User: The target is a bacterial DUF5758 domain-containing protein: MQCPEEGSFIAYKKAKGLVVKLLIPDDAKRSSATSRKCRCDKAKVLEIMQPDKTTSNQTSVPSNYDPDFVYEVGKTVMVSDFEEDRFVECAAGIHFFITFDEAKKY

The starting binder is a nanobody, numbered sequentially along its chain: QVQLAESGGGLVQPGGSLRLSCSASGGIFGFIREGWYRQAPGKQRELVASISSYNGDKTNYADSVKGRFTISRDNVEKRVYLEMNNLKPEDTAVYYCNAKSDDGEYWGQGTQVTVSS

Predicted structure:
């Protein structure tokens, strides 16, 4: 499913076995990939969830491969130089899925 | 599938210079950190330099290369470079390009750098 072209929306990503609930704000750059995984340049962290959809006791979780890139409840993660063209390879971005179940299965 | 390709390795005399380049292909992924690692025979792979796509494109260097090596990124060509100056025999290693997304990590096949008289 493509992500919305305009407006804000809720999205999800997996990190360290938890699911991070994100708000993709209306001013975020966004791009659907050729797969179900999408990209954006910024996202506000709303909640860190367990796979059973309950709220985790953790208020932050680092990304799987870069411990300095941390998702913290109430804060916005950002990357610079986002490439909006979905066919330009190797561009900066924050990946997400539209649904909780897709993120959990990833 | 994302694939990274290094170029620019070779044989050089002590005090010489080389410029390594890394490009990526095979998919559309956002990277949050790119870098160079090296591995000498019988040693563990070690970070040489990295550059982030967050926090103002922060660079980090191993102490052994500070002041001699410079990492940079060309955002138009989508390439990452390692400029190596004043090379020493102890810089001899296979150099690997590395890229990290928020949910993945990718490695090149490596390029040999040999610093010898």
């Amino acid at each position: 499913m493509q992500c919305p072209e305009e407006g804000s929306f809720i999205a999800y990503k997996k990190a360290k076995g938890l699911v991070v609930k994100l708000l993709i704000p209306d001013d975020a750059k966004r791009s659907s990939a050729t797969s179900r995984k999408c990209r954006c340049d910024k996202a506000k962290v709303l909640e860190i969830m367990q796979p059973d959809k309950t709220t985790s006791n953790q208020t932050s979780v680092p990304s799987n491969y870069d411990p300095d890139f941390v998702y913290e409840v109430g804060k916005t993660v950002m990357v610079s130089d986002f490439e909006e063209d979905r066919f330009v390879e190797c561009a900066a971005g924050i990946h997400f899925f539209i649904t909780f179940d897709e993120a959990k299965k990833y | 599938q994302v694939q990274l390709a290094e170029s620019g390795g070779g044989l050089v005399q002590p005090g010489g210079s080389l410029r390594l380049s890394c490009s990526a292909s095979g998919g559309i992924f956002g990277f949050i950190r790119e870098g160079w690692y090296r591995q000498a025979p019988g040693k563990q792979r070690e970070l040489v330099a990295s550059i982030s796509s967050y926090n103002g494109d922060k660079t980090n260097y191993a102490d052994s290369v500070k002041g001699r090596f410079t990492i940079s990124r060309d955002n138009v060509e989508k390439r990452v470079y390692l400029e190596m100056n004043n090379l020493k025999p102890e810089d001899t290693a296979v150099y690997y390009c590395n890229a990290k997304s928020d949910d993945g990590e990718y490695w090149g096949q490596g390029t040999q750098v040999t610093v010898s008289s």

Expert: The structures and binding outcomes here are all computational predictions, and none has been tested by experiment.

User: What happens with binder Asp102 to Gln?

Expert: In CDR3, Asp102 forms a salt bridge with target Lys13 and hydrogen bonds with target Tyr71 and His95. The mutant ranks far worse than the starting design. It cannot be placed reliably on the target, which suggests that the carboxylate is an important anchor.

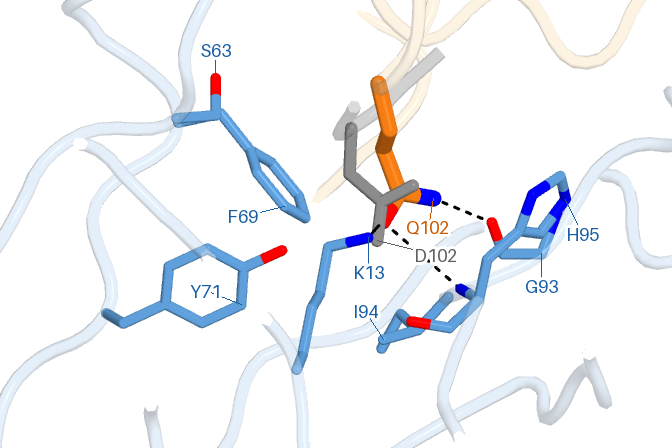
Asp102 to Gln, with the old side chain gray, the new one orange, and target residues including Lys13, Tyr71 and His95 blue. Dashes in these pictures mark polar contacts in a single prediction; the text follows the consensus of the predictions, so the two can differ.

User: What about Ile28 to Glu together with Phe29 to Ile?

Expert: Both sit in CDR1. Ile28 rests on target Arg86, while Phe29 contacts target His95 and pairs its backbone with target Ala91. This mutant ranks better and becomes the running best. Glu28 lies against target Ala33 and Thr34, hydrogen bonding to the latter, while Ile29 only grazes the surface. The new polar contacts may help, but neither mutation can be credited alone.

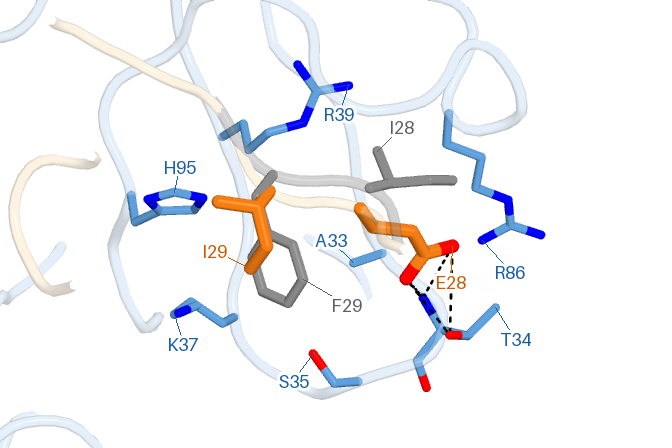
Ile28 to Glu and Phe29 to Ile, with target Ala33, Thr34, Arg86 and His95.

User: And Gly104 to Ile?

Expert: This CDR3 glycine just brushes target Tyr65. With isoleucine, the design ranks worse. The side chain makes only glancing contact with target Lys37, Tyr65 and Tyr106, so it may restrict the loop for little return.

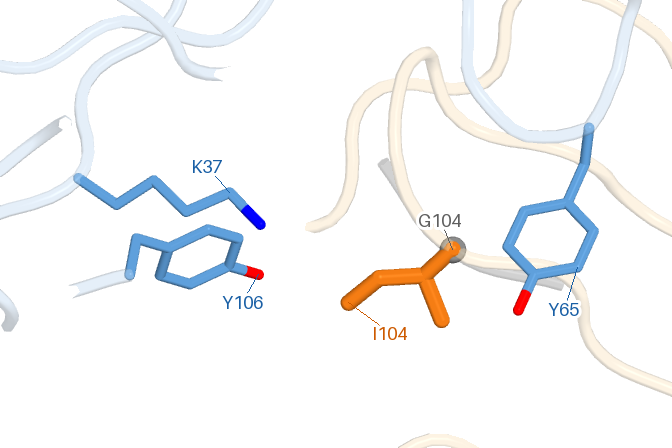
Gly104 to Ile, near target Lys37, Tyr65 and Tyr106.

User: How does Ser53 to Leu fare?

Expert: Ser53, in CDR2, touches target Val79 and hydrogen bonds through its backbone to target Ser80. The mutant ranks better and takes over as the running best. Leucine keeps those backbone bonds and reaches target Ala92, probably filling a small hydrophobic space. Binder Tyr54 now meets target Val79, and binder Arg73 gains a salt bridge with target Asp81.

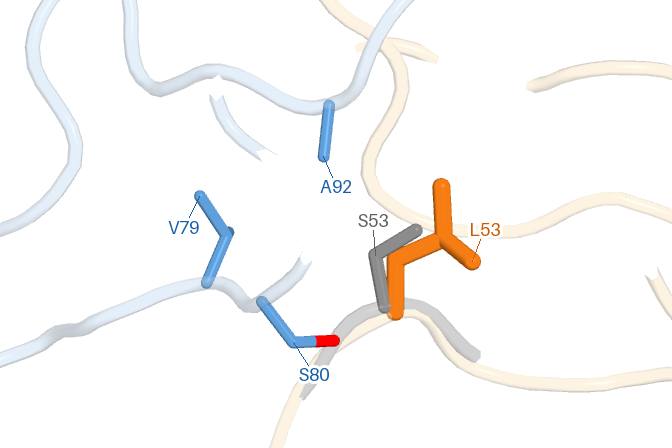
Ser53 to Leu, beside target Val79, Ser80 and Ala92.

User: What does Gly26 to His do?

Expert: The backbone of this CDR1 glycine hydrogen bonds to target Glu89. The ranking is about the same, and the running best keeps glycine. Histidine makes the same bond, which plausibly needs no particular side chain.

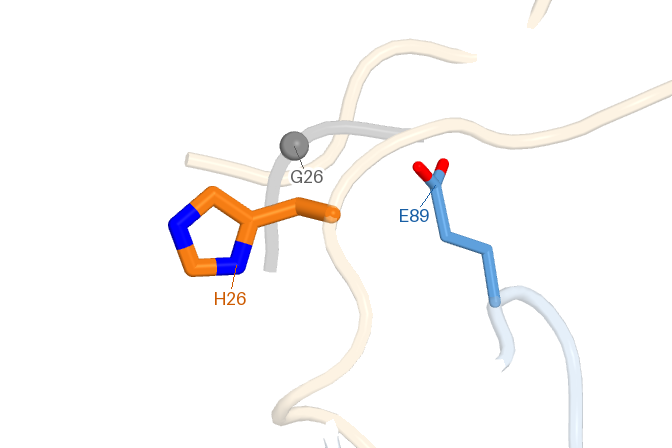
Gly26 to His, beside target Glu89.

User: What about Ile29 to Phe with Ile32 to Leu?

Expert: In CDR1, Ile29 makes only faint contacts, while Ile32 sits against target Asp66 and Phe69. Together the mutations rank worse. Phe29 reaches target Glu89 and Cys90, but Leu32 retains only the Phe69 contact, and binder Glu28 loses its hold on target Thr34. Either mutation could be responsible.

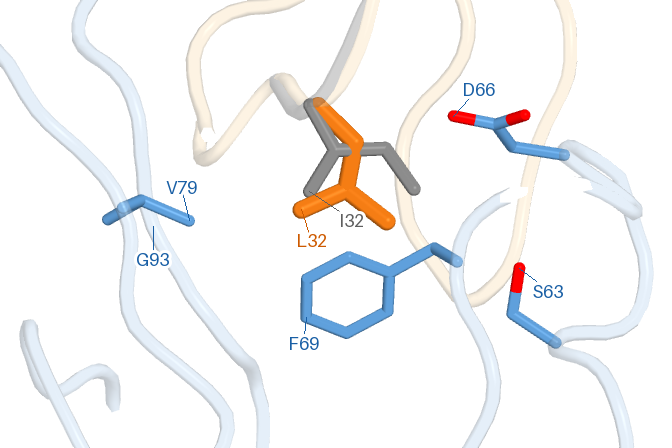
Ile32 to Leu, with target Asp66, Phe69 and Val79.

User: And Asp103 to Gln?

Expert: Asp103, in CDR3, forms a salt bridge with target Lys37 and leans on target Tyr106. The mutant ranks worse. Glutamine touches target His95 and Tyr106, but a neutral amide cannot replace the charge pairing, which is the likely cost.

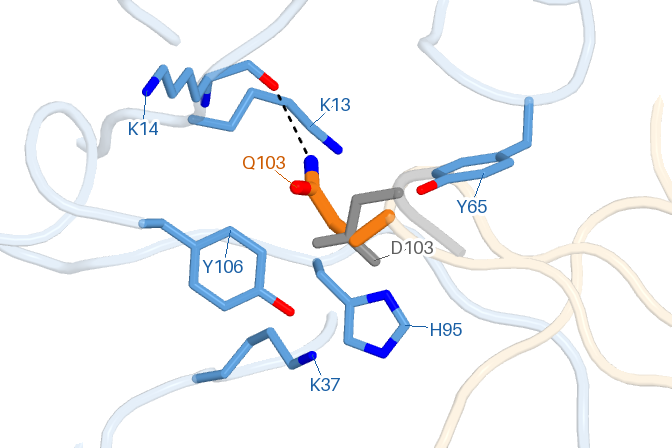
Asp103 to Gln, with target Lys37, His95 and Tyr106.

User: How about Leu53 to Val?

Expert: Leu53 contacts target Ala92 and bonds through its backbone to target Ser80. Valine ranks far worse. It keeps these contacts and adds target Val79, while binder Tyr54 loses Val79 and binder Arg73 loses its bond to the target's Cys90 backbone. The shorter, beta-branched side chain may unsettle its neighbors, though the contacts hardly explain so large a drop.

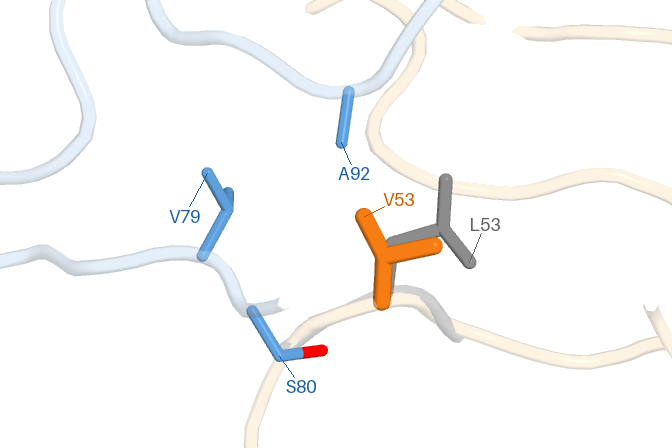
Leu53 to Val, beside target Val79, Ser80 and Ala92.

User: What happens with Asp102 to Glu?

Expert: Asp102 pairs with target Lys13, touches target Ile94, and hydrogen bonds to target Tyr71 and His95. This mutant ranks far worse. Glutamate keeps the salt bridge and the His95 bonds, but loses Tyr71 and makes new backbone bonds with target Asn64 and Tyr65. Binder Lys100 also comes off Tyr65. The extra length probably rearranges the loop, so charge alone seems insufficient.

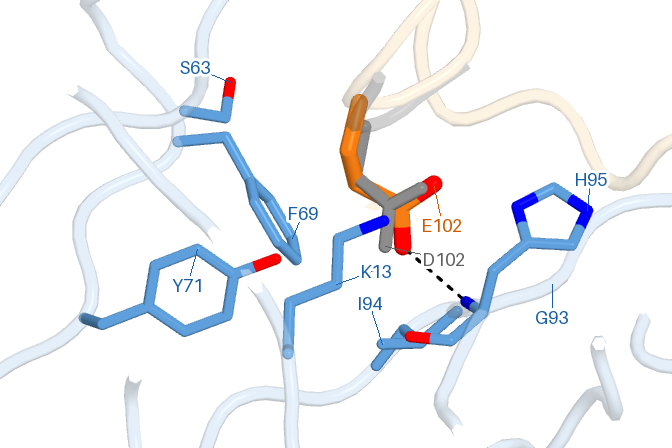
Asp102 to Glu, with target Lys13, Tyr71, Ile94 and His95.

User: And Tyr54 to Leu?

Expert: Tyr54, in CDR2, hydrogen bonds to target Asp66 and lies across target Asp68, Phe69 and Val79. The change leaves the design ranking far worse. Leucine holds on to Phe69 and Val79 but loses the aspartates. This partly greasy, partly acidic patch seems to suit a ring tipped with a hydroxyl.

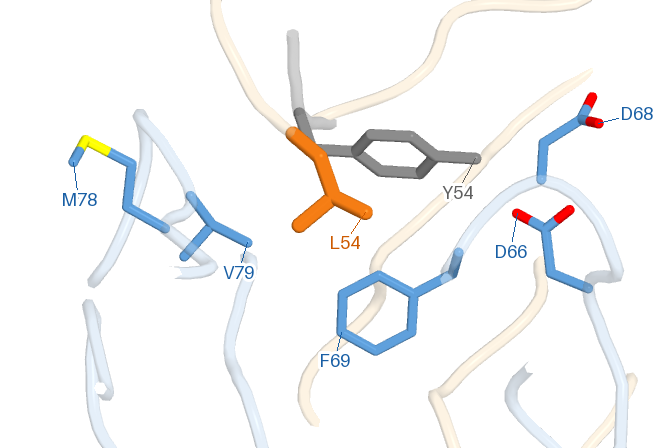
Tyr54 to Leu, with target Asp66, Asp68, Phe69 and Val79.

User: What does Ser101 to His do?

Expert: This CDR3 serine only skims target Tyr65 and His95. Histidine here ranks far worse. It settles against target His95, while binder Asp102 loses its close packing with that residue. The larger side chain may crowd the neighboring anchor.

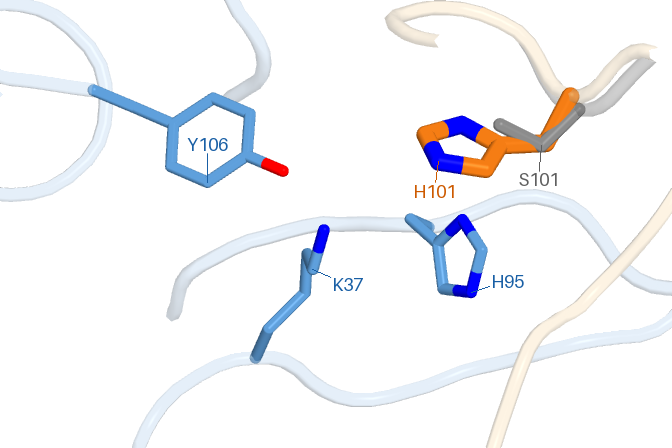
Ser101 to His, near target Lys37, His95 and Tyr106.

User: How does Lys100 to Glu fare?

Expert: Lys100, also in CDR3, lies along target Tyr65. The mutant ranks far worse, and no dependable complex is predicted. A likely cause is repulsion between the new carboxylate and nearby target Asp66.

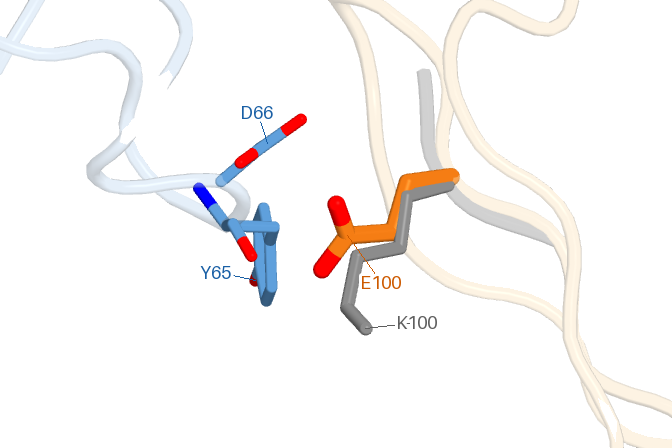
Lys100 to Glu, overlaid on the earlier design's pose, with target Tyr65 and Asp66.

User: What about Leu53 to Tyr with Tyr54 to Arg?

Expert: Leu53 meets target Ser80 and Ala92, and Tyr54 spans target Asp66, Asp68, Phe69 and Val79. The pair ranks far worse. Tyr53 keeps leucine's contacts and adds Val79. Arg54 touches Phe69 and bonds to the Asp68 backbone but misses Asp66, and binder Lys78 loses its salt bridge with target Asp81. These losses may matter, though the mutations' effects cannot be separated.

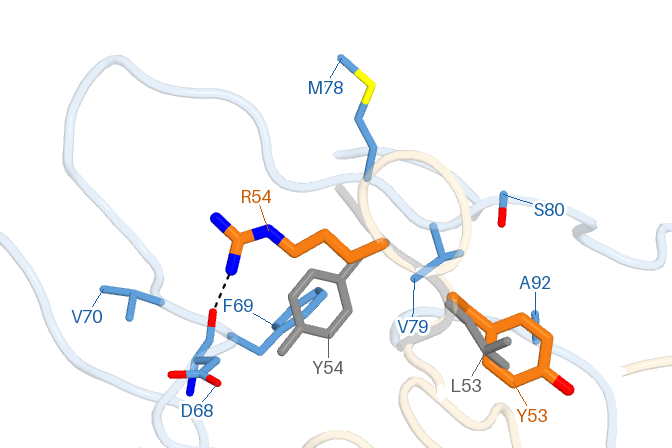
Leu53 to Tyr and Tyr54 to Arg, with target Asp68, Phe69, Val79, Ser80 and Ala92.

User: And Asp102 to Leu?

Expert: The aspartate makes polar links to target Lys13, Tyr71 and His95. With leucine, the design ranks far worse. It touches target Lys13, Phe69 and Ile94, but the polar links vanish and the binder shifts, breaking its Gly26 bond to target Glu89. Hydrophobic contact appears to be a poor substitute here.

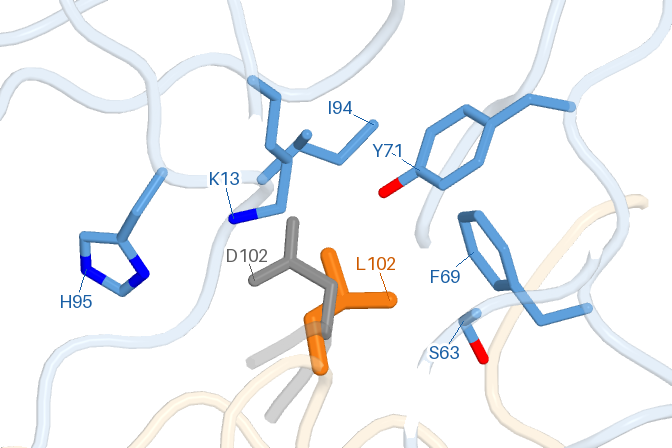
Asp102 to Leu, with target Lys13, Phe69, Tyr71, Ile94 and His95.

User: How about Gly30 to Leu?

Expert: Gly30, in CDR1, offers a backbone hydrogen bond to target His95. The mutant ranks better and is carried forward as the running best. Leucine preserves that bond and nestles among target Arg39, Phe82, Ala91, Ala92 and Gly93. Binder Glu28 gains a backbone bond to Arg39, although binder Asp102 loses its bond to target Tyr71. Filling space that glycine leaves empty probably explains the gain.

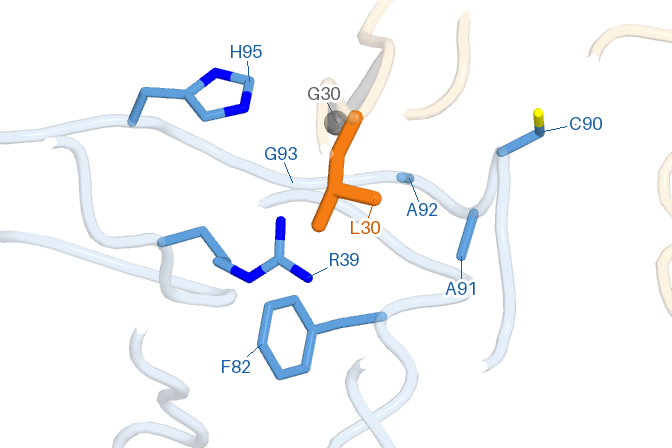
Gly30 to Leu, with target Arg39, Phe82, Ala91, Ala92, Gly93 and His95.

User: What happens with Phe31 to Asn?

Expert: Phe31, in CDR1, rests on target Cys90 and pairs its backbone with target Ala91 and Gly93. Asparagine ranks far worse. It merely brushes target Ala92, the backbone pairing is gone, and binder Ala24 and Gly26 lose contacts too. The ring may hold this stretch in position for pairing.

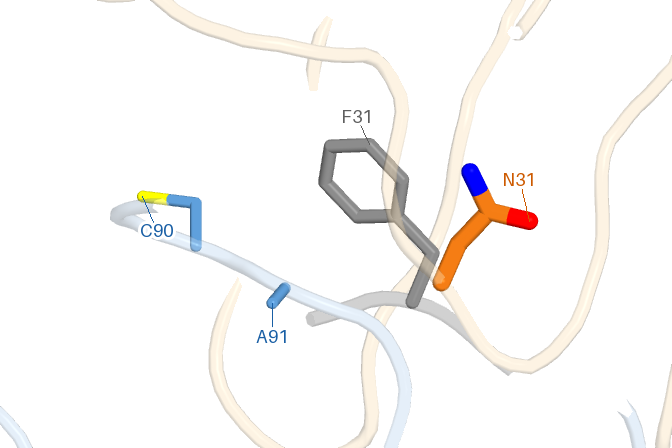
Phe31 to Asn, beside target Cys90 and Ala91.

User: And Leu53 to Trp with Asp102 to Phe?

Expert: Leu53 contacts target Ser80 and Ala92, while Asp102 engages target Lys13, Ile94 and His95. This combination ranks far worse, with no trustworthy placement on the target. Losing the aspartate could be enough, judging from its other replacements, so the effect of tryptophan is unclear.

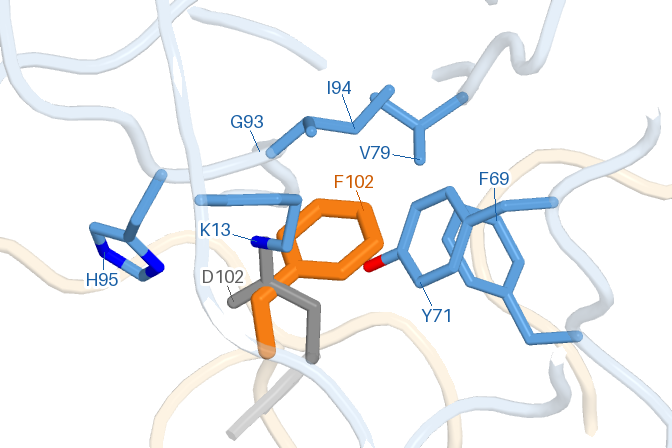
Asp102 to Phe, overlaid on the earlier design's pose, with target Lys13, Ile94 and His95.

User: What does Arg33 to Glu do?

Expert: Arg33, in CDR1, forms salt bridges with target Asp66 and Asp68. With the charge reversed, the mutant ranks far worse, and its position on the target is uncertain. Glutamate presumably turns attraction to this acidic loop into repulsion.

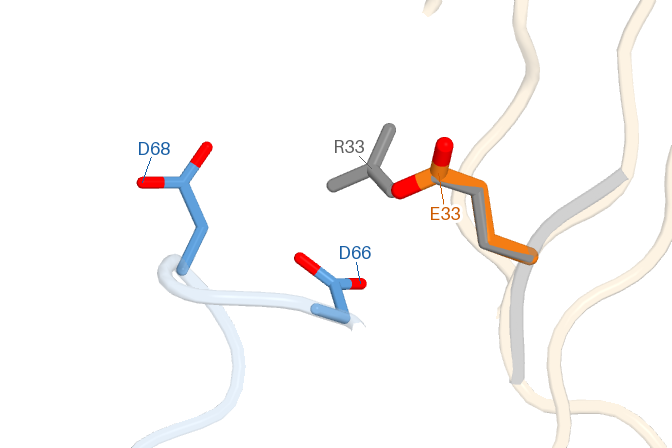
Arg33 to Glu, with target Asp66 and Asp68.

User: What about Ile29 to Ser with Lys100 to Tyr?

Expert: Ile29 lightly contacts target Lys37, Cys90 and His95, and Lys100 lies against target Tyr65 and Asp66. The mutant ranks far worse. Ser29 grazes target Cys90 and Ala91, Tyr100 keeps only Tyr65, and binder Leu30 loses target Phe82 and its bond to His95. Removing a positive charge near Asp66 may contribute, but so may the change in CDR1.

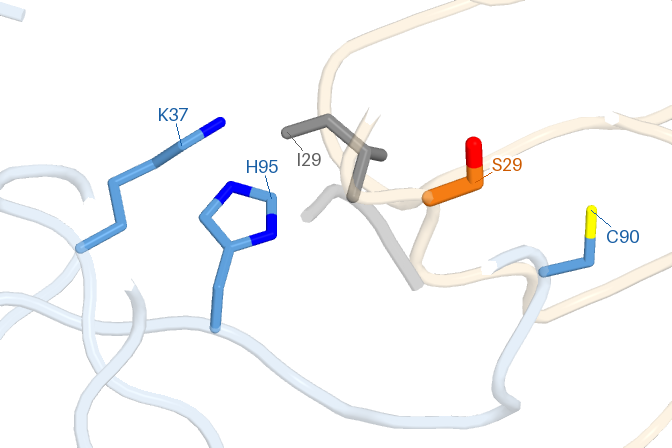
Ile29 to Ser, near target Lys37, Cys90 and His95.

User: Which design is best overall?

Expert: It combines Ile28 to Glu, Phe29 to Ile, Gly30 to Leu and Ser53 to Leu. It ranks far better than the start, and its interface is predicted with confidence.

Its sequence is: QVQLAESGGGLVQPGGSLRLSCSASGGEILFIREGWYRQAPGKQRELVASISLYNGDKTNYADSVKGRFTISRDNVEKRVYLEMNNLKPEDTAVYYCNAKSDDGEYWGQGTQVTVSS

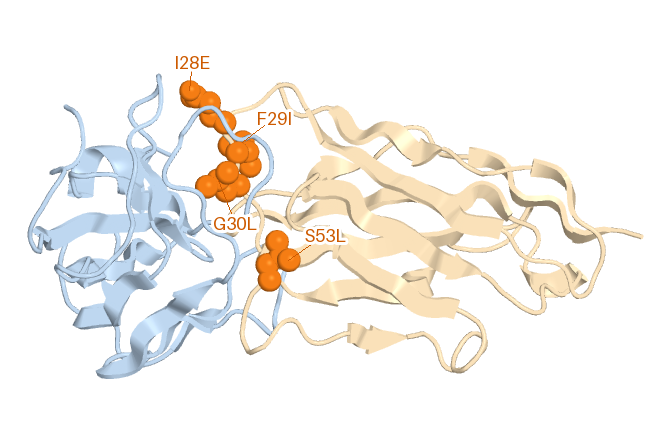
The whole final complex, with the target pale blue, the binder pale orange, and side chains that differ from the start as orange spheres.

User: What does this target want from a binder?

Expert: The predictions favor matched charges. Binder Asp102 suits target Lys13 and His95, where even glutamate ranks far worse, and binder Asp103 suits target Lys37. Binder Arg33 and Lys100 supply positive charge near the target's acidic Asp66 loop.

They also favor backbone pairing from binder positions 31 and 53, supported by well-fitted hydrophobic side chains: phenylalanine at 31 and leucine at 30 and 53. Binder Tyr54 adds both a ring and a hydrogen bond, while Glu28 and Ile29 are supported only as a pair.

On these predictions, avoid replacing binder Asp102, putting acids at 33 or 100, neutralizing 103, or adding bulk at 101 or 104. Keep the rings at 31 and 54, and do not treat valine as interchangeable with leucine at 53.